Student: The target is the CRISPR-associated endoribonuclease Cas2 from Thermodesulfobacteriota, and the binder is a nanobody.

Target sequence: MSELWVITYDISNDKARREVADCLKNYGQRVQYSIFECHISRTELTRLRSEIVSRIEKDDSVRYYFVCKWCEQKIGRQGRGKLTADPDFFRL

Starting nanobody: QVQLVESGGGLVQAGGSLRLSCAASGFTFPIEAERWYRQAPGKEREWVAAIAVRYGFTYYADSVKGRFTISRDNAKNTVYLQMNSLKPEDTAVYYCNVFVSIGVDRYDSYWGQGTQVTVSA

Computed backbone of the complex, before any changes:
Amino acid sequence: MSELWVITYDISNDKARREVADCLKNYGQRVQYSIFECHISRTELTRLRSEIVSRIEKDDSVRYYFVCKWCEQKIGRQGRGKLTADPDFFRL
Amino acid sequence: QVQLVESGGGLVQAGGSLRLSCAASGFTFPIEAERWYRQAPGKEREWVAAIAVRYGFTYYADSVKGRFTISRDNAKNTVYLQMNSLKPEDTAVYYCNVFVSIGVDRYDSYWGQGTQVTVSA
């Protein structure tokens, strides 16, 4: 079962940051500089977390936000991006 | 007192093999990953290989894929780096790194003293 995960990171080393971003591209879509949206299963999340932990350092941070199916339709956004099918999406 | 003891470095001809070992002791926190890095003179330390301990997934830098193998002996609490088909550009000090969880989303990192690998043409 695939679910939405919003994954954000703050990684100081340029090479490590690039490698983590490249890893995340295999699982989802970059939506901001250090933010990815990934529709993945729990098995895929486990693999992703394992790969990320293999590359980061102690002062780096990565956050994994679960977004339930019902909540996903309520994500608001502004600025450049695709329009959603639900006009209420832009109500913040 | 956390200890990481690397061994297995040395001088080897191009095309040869070495196996590096890193024996870990004194850890009270769960180990998340064990890694190898290397540093050539005048260059920044670079990541080489990692094993994510929970499921045993292994990861390699592109420059060593197919030639190096990382593995772990849980009974001895020791990680190995088998280095085959060595090239002069693999010459570096190789460092063992242990990455531990010290809390929810909190980590710490421990380094060995390094072991020299020299590959002659």

How does this design sit on Cas2?

Tutor: Every structure and binding effect we discuss is predicted by computation, not measured. Numbering runs sequentially along each chain, without an antibody scheme.

The nanobody covers a target helix and the loop after it. From its CDR2 loop, Y55, F57, A52, Y59 and A50 lie along the helix, between target T46 and S54. In CDR1, E32 rests against target V53, while R35 hydrogen-bonds to the target backbone and forms a salt bridge with E57. In CDR3, F99 spans the junction of helix and loop, Y107 meets target I56, and D108 pairs with target K58. The framework contributes too, with Y37 hydrogen-bonding to target E57 and W47 lying against target R55.

Each trial mutates the best design so far, the template, and is compared with it.

Student: What does F57T do in the first trial?

Tutor: It is strongly disfavored by the calculation. Binder F57 lies against R47 and S50 of the target helix, and with threonine the nanobody cannot be placed reliably. A short, branched side chain probably cannot cover the surface that the ring does.

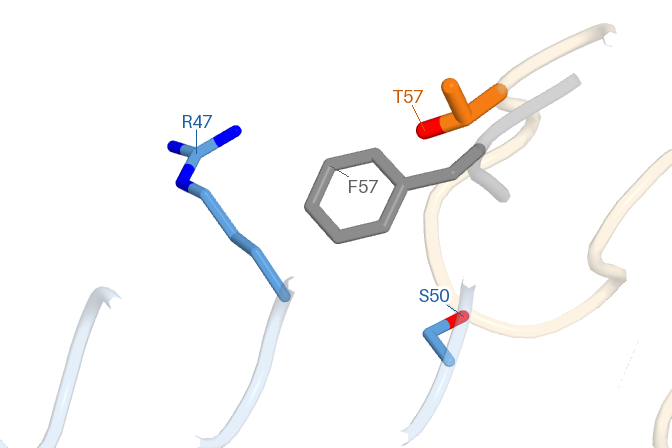
F57T beside target R47 and S50, with the old side chain gray, the new one orange and target residues blue. The close-ups each come from a single predicted structure, whose polar contacts are dashed; a bond that most other predictions lack is treated as absent in the text.

Student: And F99I, in CDR3?

Tutor: Predicted affinity is much lower. F99 touches target V53, I56, E57 and K58, whereas the variant has no dependable binding geometry. Isoleucine is also hydrophobic, so that property alone seems insufficient here.

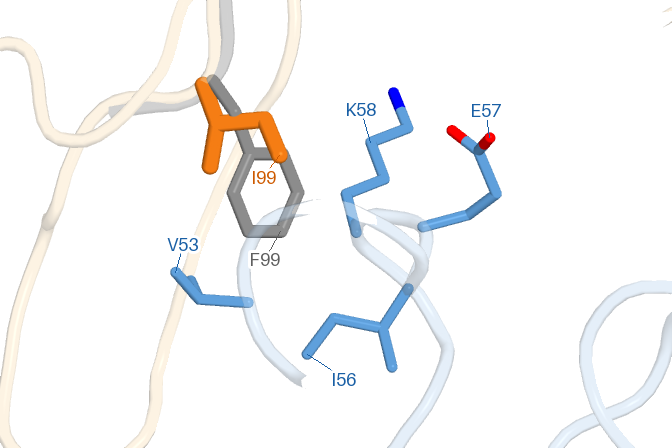
F99I laid onto the earlier design's pose, with target V53, I56, E57 and K58.

Student: What about F57I together with Y59W?

Tutor: The pair is expected to hurt. In the template, F57 covers target R47 and S50, while Y59 lies over target S50, E51 and S54 and hydrogen-bonds to the E51 backbone. The variant's placement is uncertain, and the effects of losing one ring and enlarging the other cannot be separated.

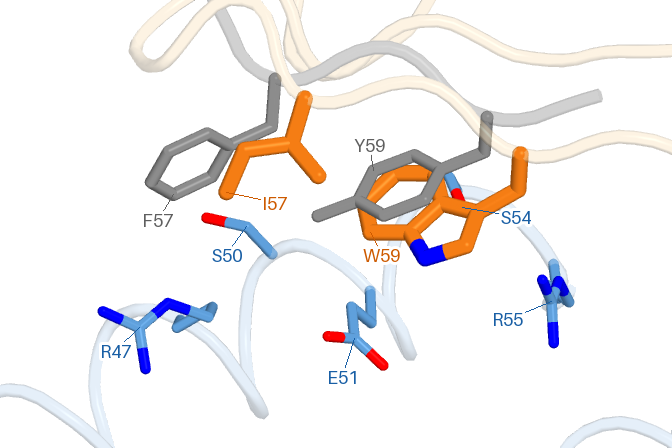
F57I and Y59W, with target R47, S50, E51, S54 and R55.

Student: How does F57W fare?

Tutor: It is predicted to bind more tightly and becomes the template. Tryptophan keeps the contacts with target R47 and S50 and also reaches T46, so its broader ring plausibly helps by covering more of the helix. Elsewhere, binder Y59 gains a hydrogen bond to target S50, and binder Y107 loses its contact with target I56.

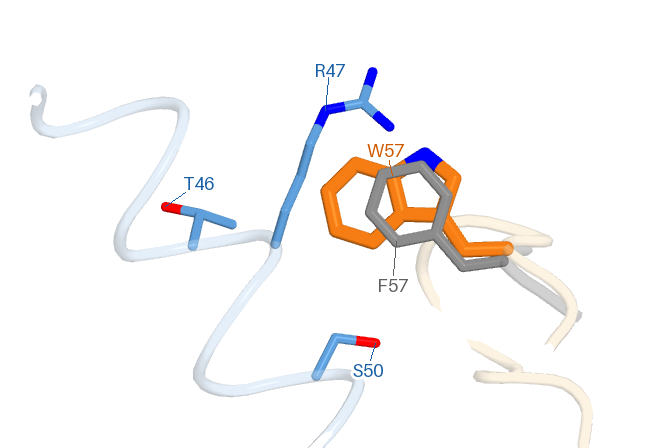
F57W, with target T46, R47 and S50.

Student: What happens with Y107D?

Tutor: It is predicted to be highly deleterious. Y107 only grazes target V53 and K58, yet with aspartate no convincing complex emerges. Those light contacts do not explain so large an effect, though the ring might support the shape of CDR3.

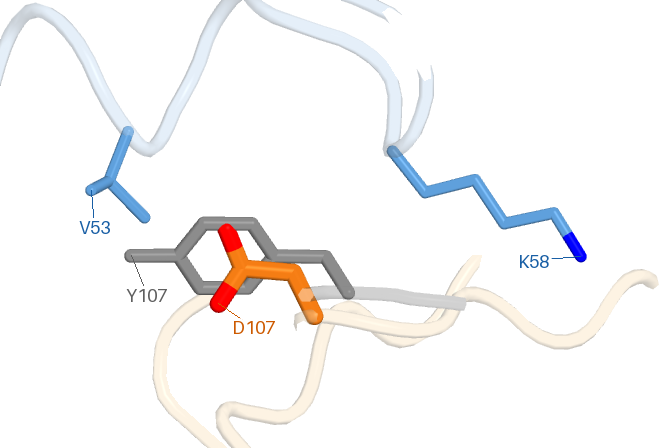
Y107D, with target V53 and K58.

Student: And W57Y?

Tutor: Predicted affinity is lower. Tyrosine still meets target R47 and S50 but misses T46, and binder Y59 loses its hydrogen bond to S50. New contacts appear: binder A52 with target S50, Y107 with target K58, and a hydrogen bond from Y59 to the target R47 backbone. They apparently do not make up for tryptophan's reach.

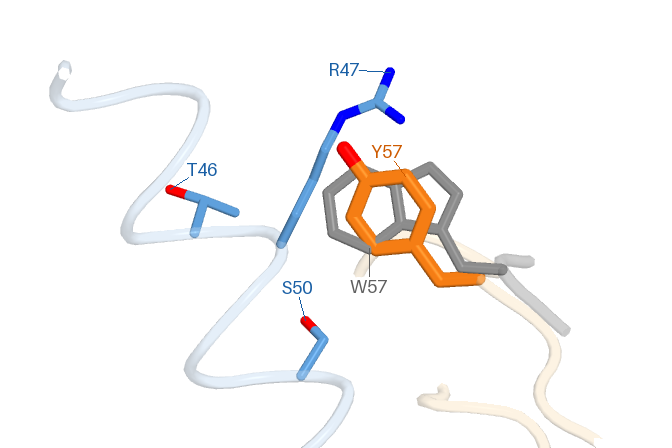
W57Y, with target T46, R47 and S50.

Student: What does F99L give?

Tutor: The variant is predicted to bind far more weakly. Phenylalanine's fit against target V53 and the I56 to K58 loop gives way to an unresolved arrangement. Leucine branches differently from isoleucine but fares similarly, suggesting that the flat aromatic ring matters.

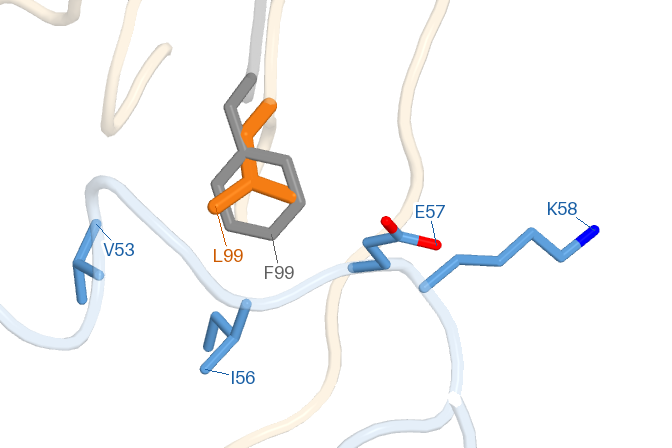
F99L, with target V53, I56, E57 and K58.

Student: And F99K at the same position?

Tutor: The calculation strongly disfavors it, and finds no trustworthy way to seat the nanobody. Lysine could in principle pair with target E57. However, it removes the ring from nonpolar V53 and I56 and would bring a positive charge near target K58, both plausible costs.

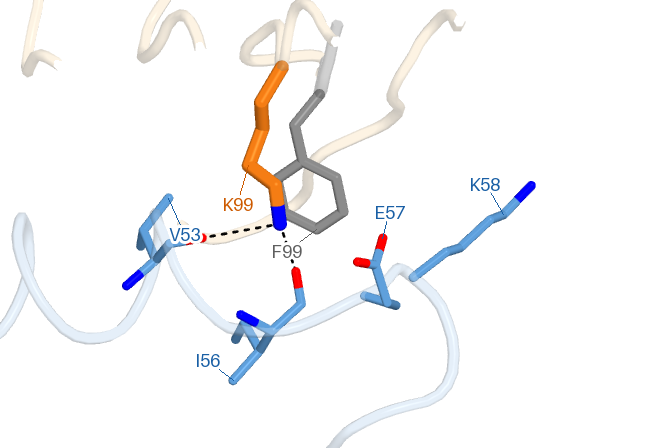
F99K, with target V53, I56, E57 and K58.

Student: What comes of combining W57Y with R106L?

Tutor: Together they are expected to hurt. Tyrosine again gives up target T46, and the hydrogen bond from binder Y59 to target S50 disappears, although binder A52 settles against S50. Position 106 in CDR3 makes no consistent target contact as either arginine or leucine. Since W57Y alone is also disfavored, it could account for the result.

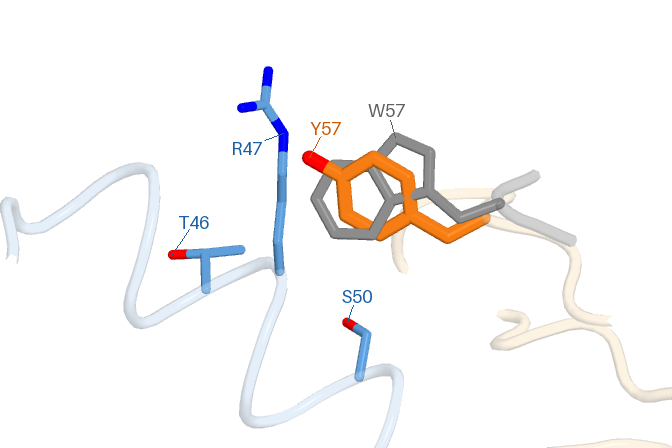
The W57Y mutation of this pair, with target T46, R47 and S50.

Student: How about R35P, in CDR1?

Tutor: Predicted affinity is far lower. In this template, R35 lies against target S54 and hydrogen-bonds to the backbone of S54 and I56. Arginine suits the end of a helix, where backbone carbonyls are exposed. Proline cannot donate those bonds and may distort the nanobody's own strand, and the variant has no well-defined position on Cas2.

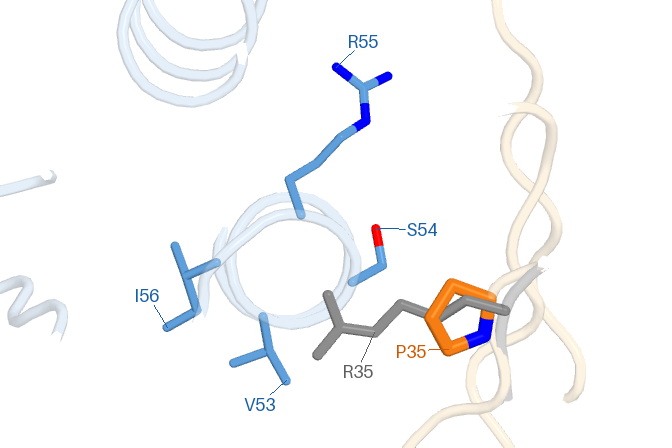
R35P laid onto the earlier design's pose, with target V53, S54, R55 and I56.

Student: And A50P, in CDR2?

Tutor: It is expected to hurt badly. The small A50 side chain fits against target S54, and with proline the docking becomes unreliable. Proline restricts the backbone and lacks an amide hydrogen, so it may disturb the strand leading into the CDR2 contacts.

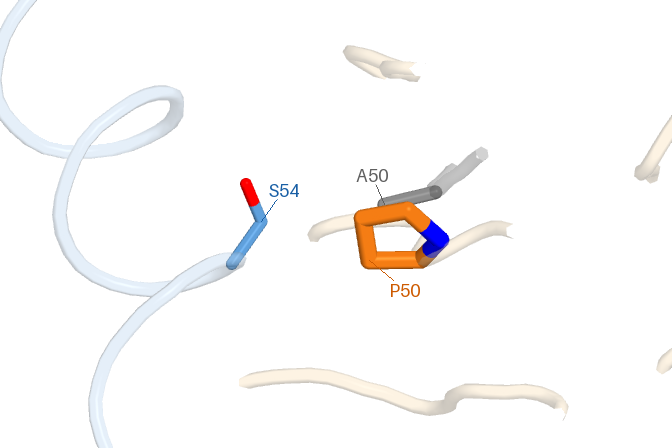
A50P, with target S54.

Student: What is the outcome of F99Y?

Tutor: It is predicted to bind more weakly, though the loss is smaller than with isoleucine, leucine or lysine. Tyrosine retains target V53, I56 and E57 but loses K58. The ring seems to preserve most of the fit, while the added hydroxyl may be awkward to accommodate.

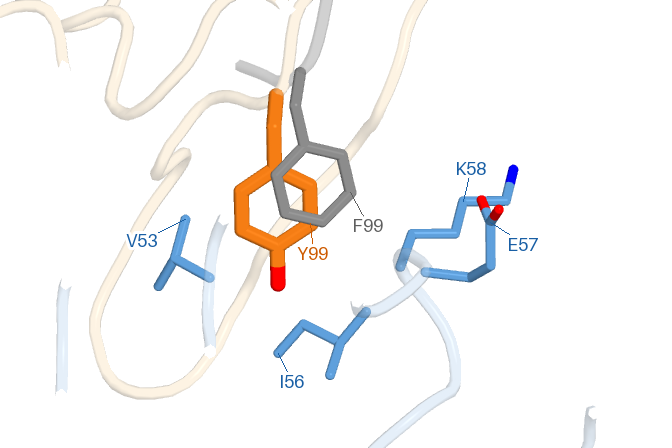
F99Y, with target V53, I56, E57 and K58.

Student: What about Y59R?

Tutor: It is predicted to be strongly deleterious. Y59 hydrogen-bonds to target S50 and lies across S50, E51 and S54, whereas the arginine variant cannot be positioned with confidence. A possible charge pair with target E51 is apparently no substitute for a rigid ring bearing a hydroxyl.

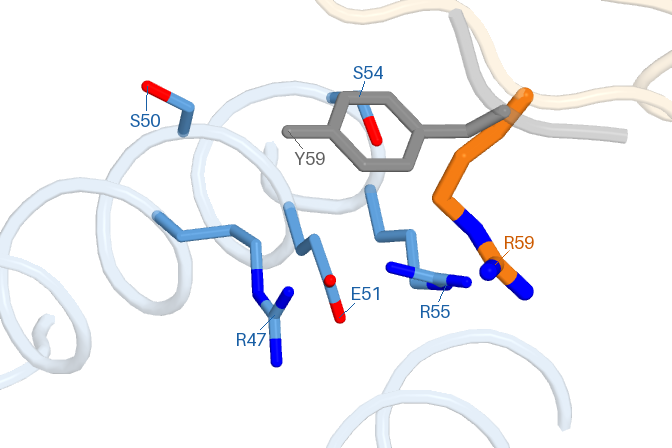
Y59R, with target R47, S50, E51, S54 and R55.

Student: And Y55V together with Y59R?

Tutor: Predicted affinity is again much lower. This removes both the Y59 ring and the Y55 ring that rests on target T46, leaving no credible bound arrangement. Y59R alone already causes a large loss, so the trial says little about valine at 55.

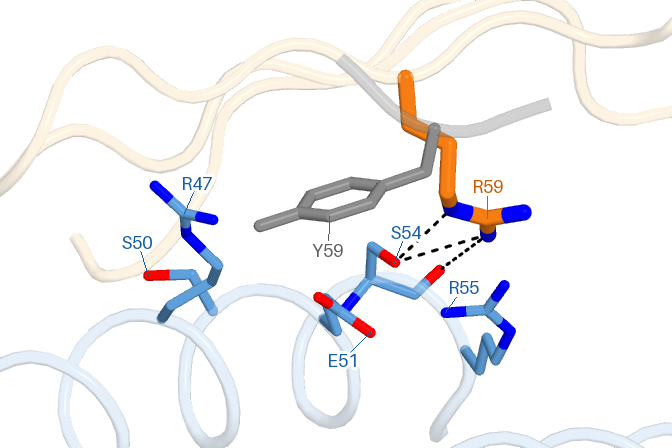
The Y59R mutation of this pair, with target R47, S50, E51, S54 and R55.

Student: How do A52N and D108E do together?

Tutor: The pair is favored by the calculation, and both join W57 in the template. Binder A52 only brushes target S50, whereas asparagine's amide hydrogen-bonds to it. Meanwhile, the salt bridge from binder D108 to target K58 dwindles to a glancing contact with glutamate. The new hydrogen bond may outweigh that loss, but neither mutation is tried alone, so neither can take the credit.

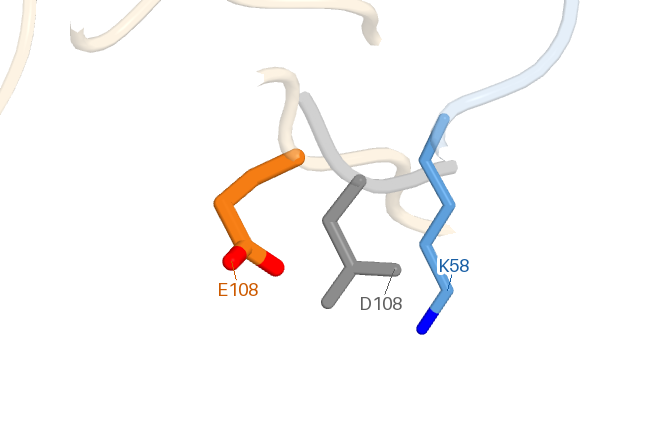
The D108E mutation of this pair, with target K58.

Student: What about Y55K with Y107F?

Tutor: That variant is predicted to bind more weakly. Lysine hardly reaches target T46, where Y55 rests, while phenylalanine at 107 keeps tyrosine's contact with target K58. The contacts point toward position 55, although a cost from losing the Y107 hydroxyl cannot be excluded.

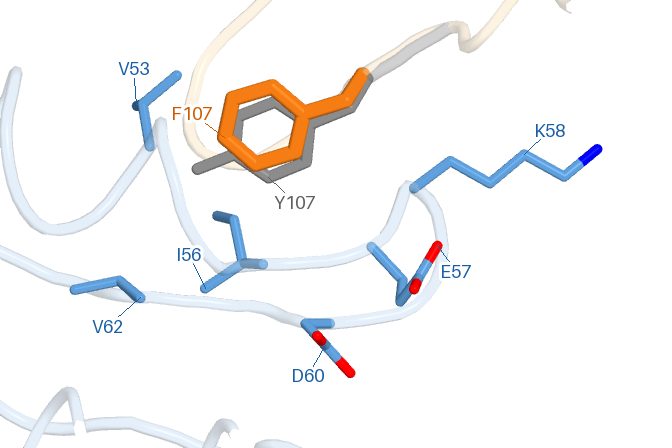
The Y107F mutation of this pair, with target V53, I56, E57, K58, D60 and V62.

Student: What does R35E do?

Tutor: It is heavily disfavored by the calculation. Here R35 touches target S54, hydrogen-bonds to the backbone of V53 and I56, and forms a salt bridge with E57. With glutamate, the binding mode is undetermined. Like proline, it cannot replace arginine's hydrogen bonds, and its negative charge probably repels target E57 as well.

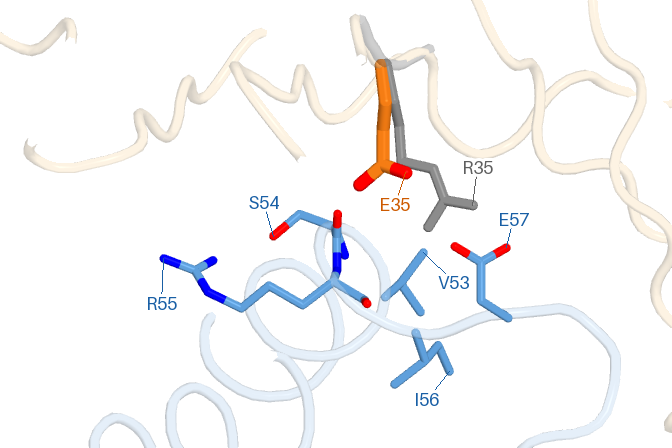
R35E laid onto the earlier design's pose, with target V53, S54, R55, I56 and E57.

Student: And A33Q, also in CDR1?

Tutor: Predicted affinity is higher, so the mutation is kept. Alanine makes only faint contact with target V53. Glutamine lies against V53 and S54, and hydrogen-bonds to the S50 side chain and the backbone of S50 and S54. It appears to fill unused space with an amide suited to this serine-bearing face.

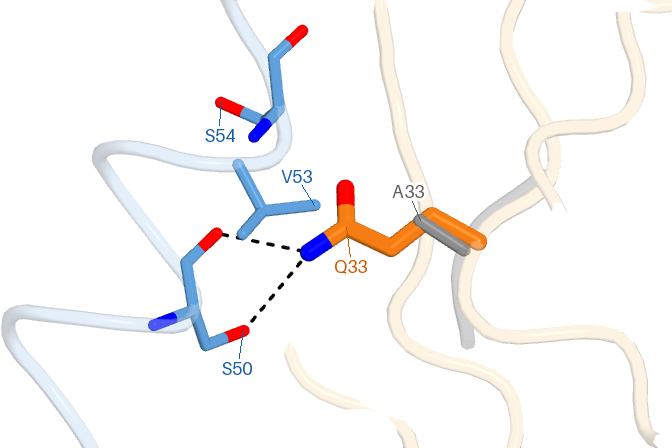
A33Q, with target S50, V53 and S54.

Student: Which design comes out best overall?

Tutor: The one carrying A33Q, A52N, F57W and D108E. The calculation favors it strongly over the start, although confidence in its predicted interface is only moderate.

Final sequence: QVQLVESGGGLVQAGGSLRLSCAASGFTFPIEQERWYRQAPGKEREWVAAINVRYGWTYYADSVKGRFTISRDNAKNTVYLQMNSLKPEDTAVYYCNVFVSIGVDRYESYWGQGTQVTVSA

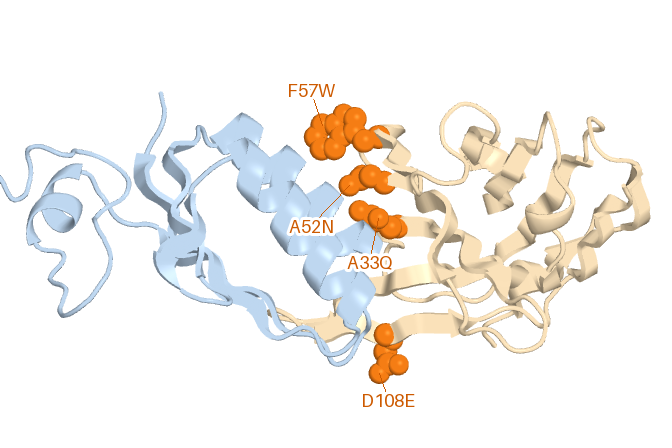
The whole final complex, with the target pale blue, the binder pale orange and side chains that differ from the start as orange spheres.

Student: So what does this target want from a binder?

Tutor: The predictions favor aromatic side chains along the helix and its adjoining loop. On the binder, that means tryptophan at 57 to reach target T46, tyrosine at 59 over target S50 to S54, and phenylalanine at 99 against target V53 and I56 to K58. Tyrosine is also worth keeping at 107 and, on less direct evidence, at 55.

They also favor hydrogen-bond donors facing the target's serines and backbone: arginine at 35, which additionally pairs with target E57, and glutamine at 33. Asparagine at 52 fits that pattern, but is supported only in combination with glutamate at 108.

The calculations argue against replacing the rings at 57, 59 or 99 with nonaromatic side chains, adding a hydroxyl at 99, placing an acidic residue at 35 or 107, and introducing proline at 35 or 50.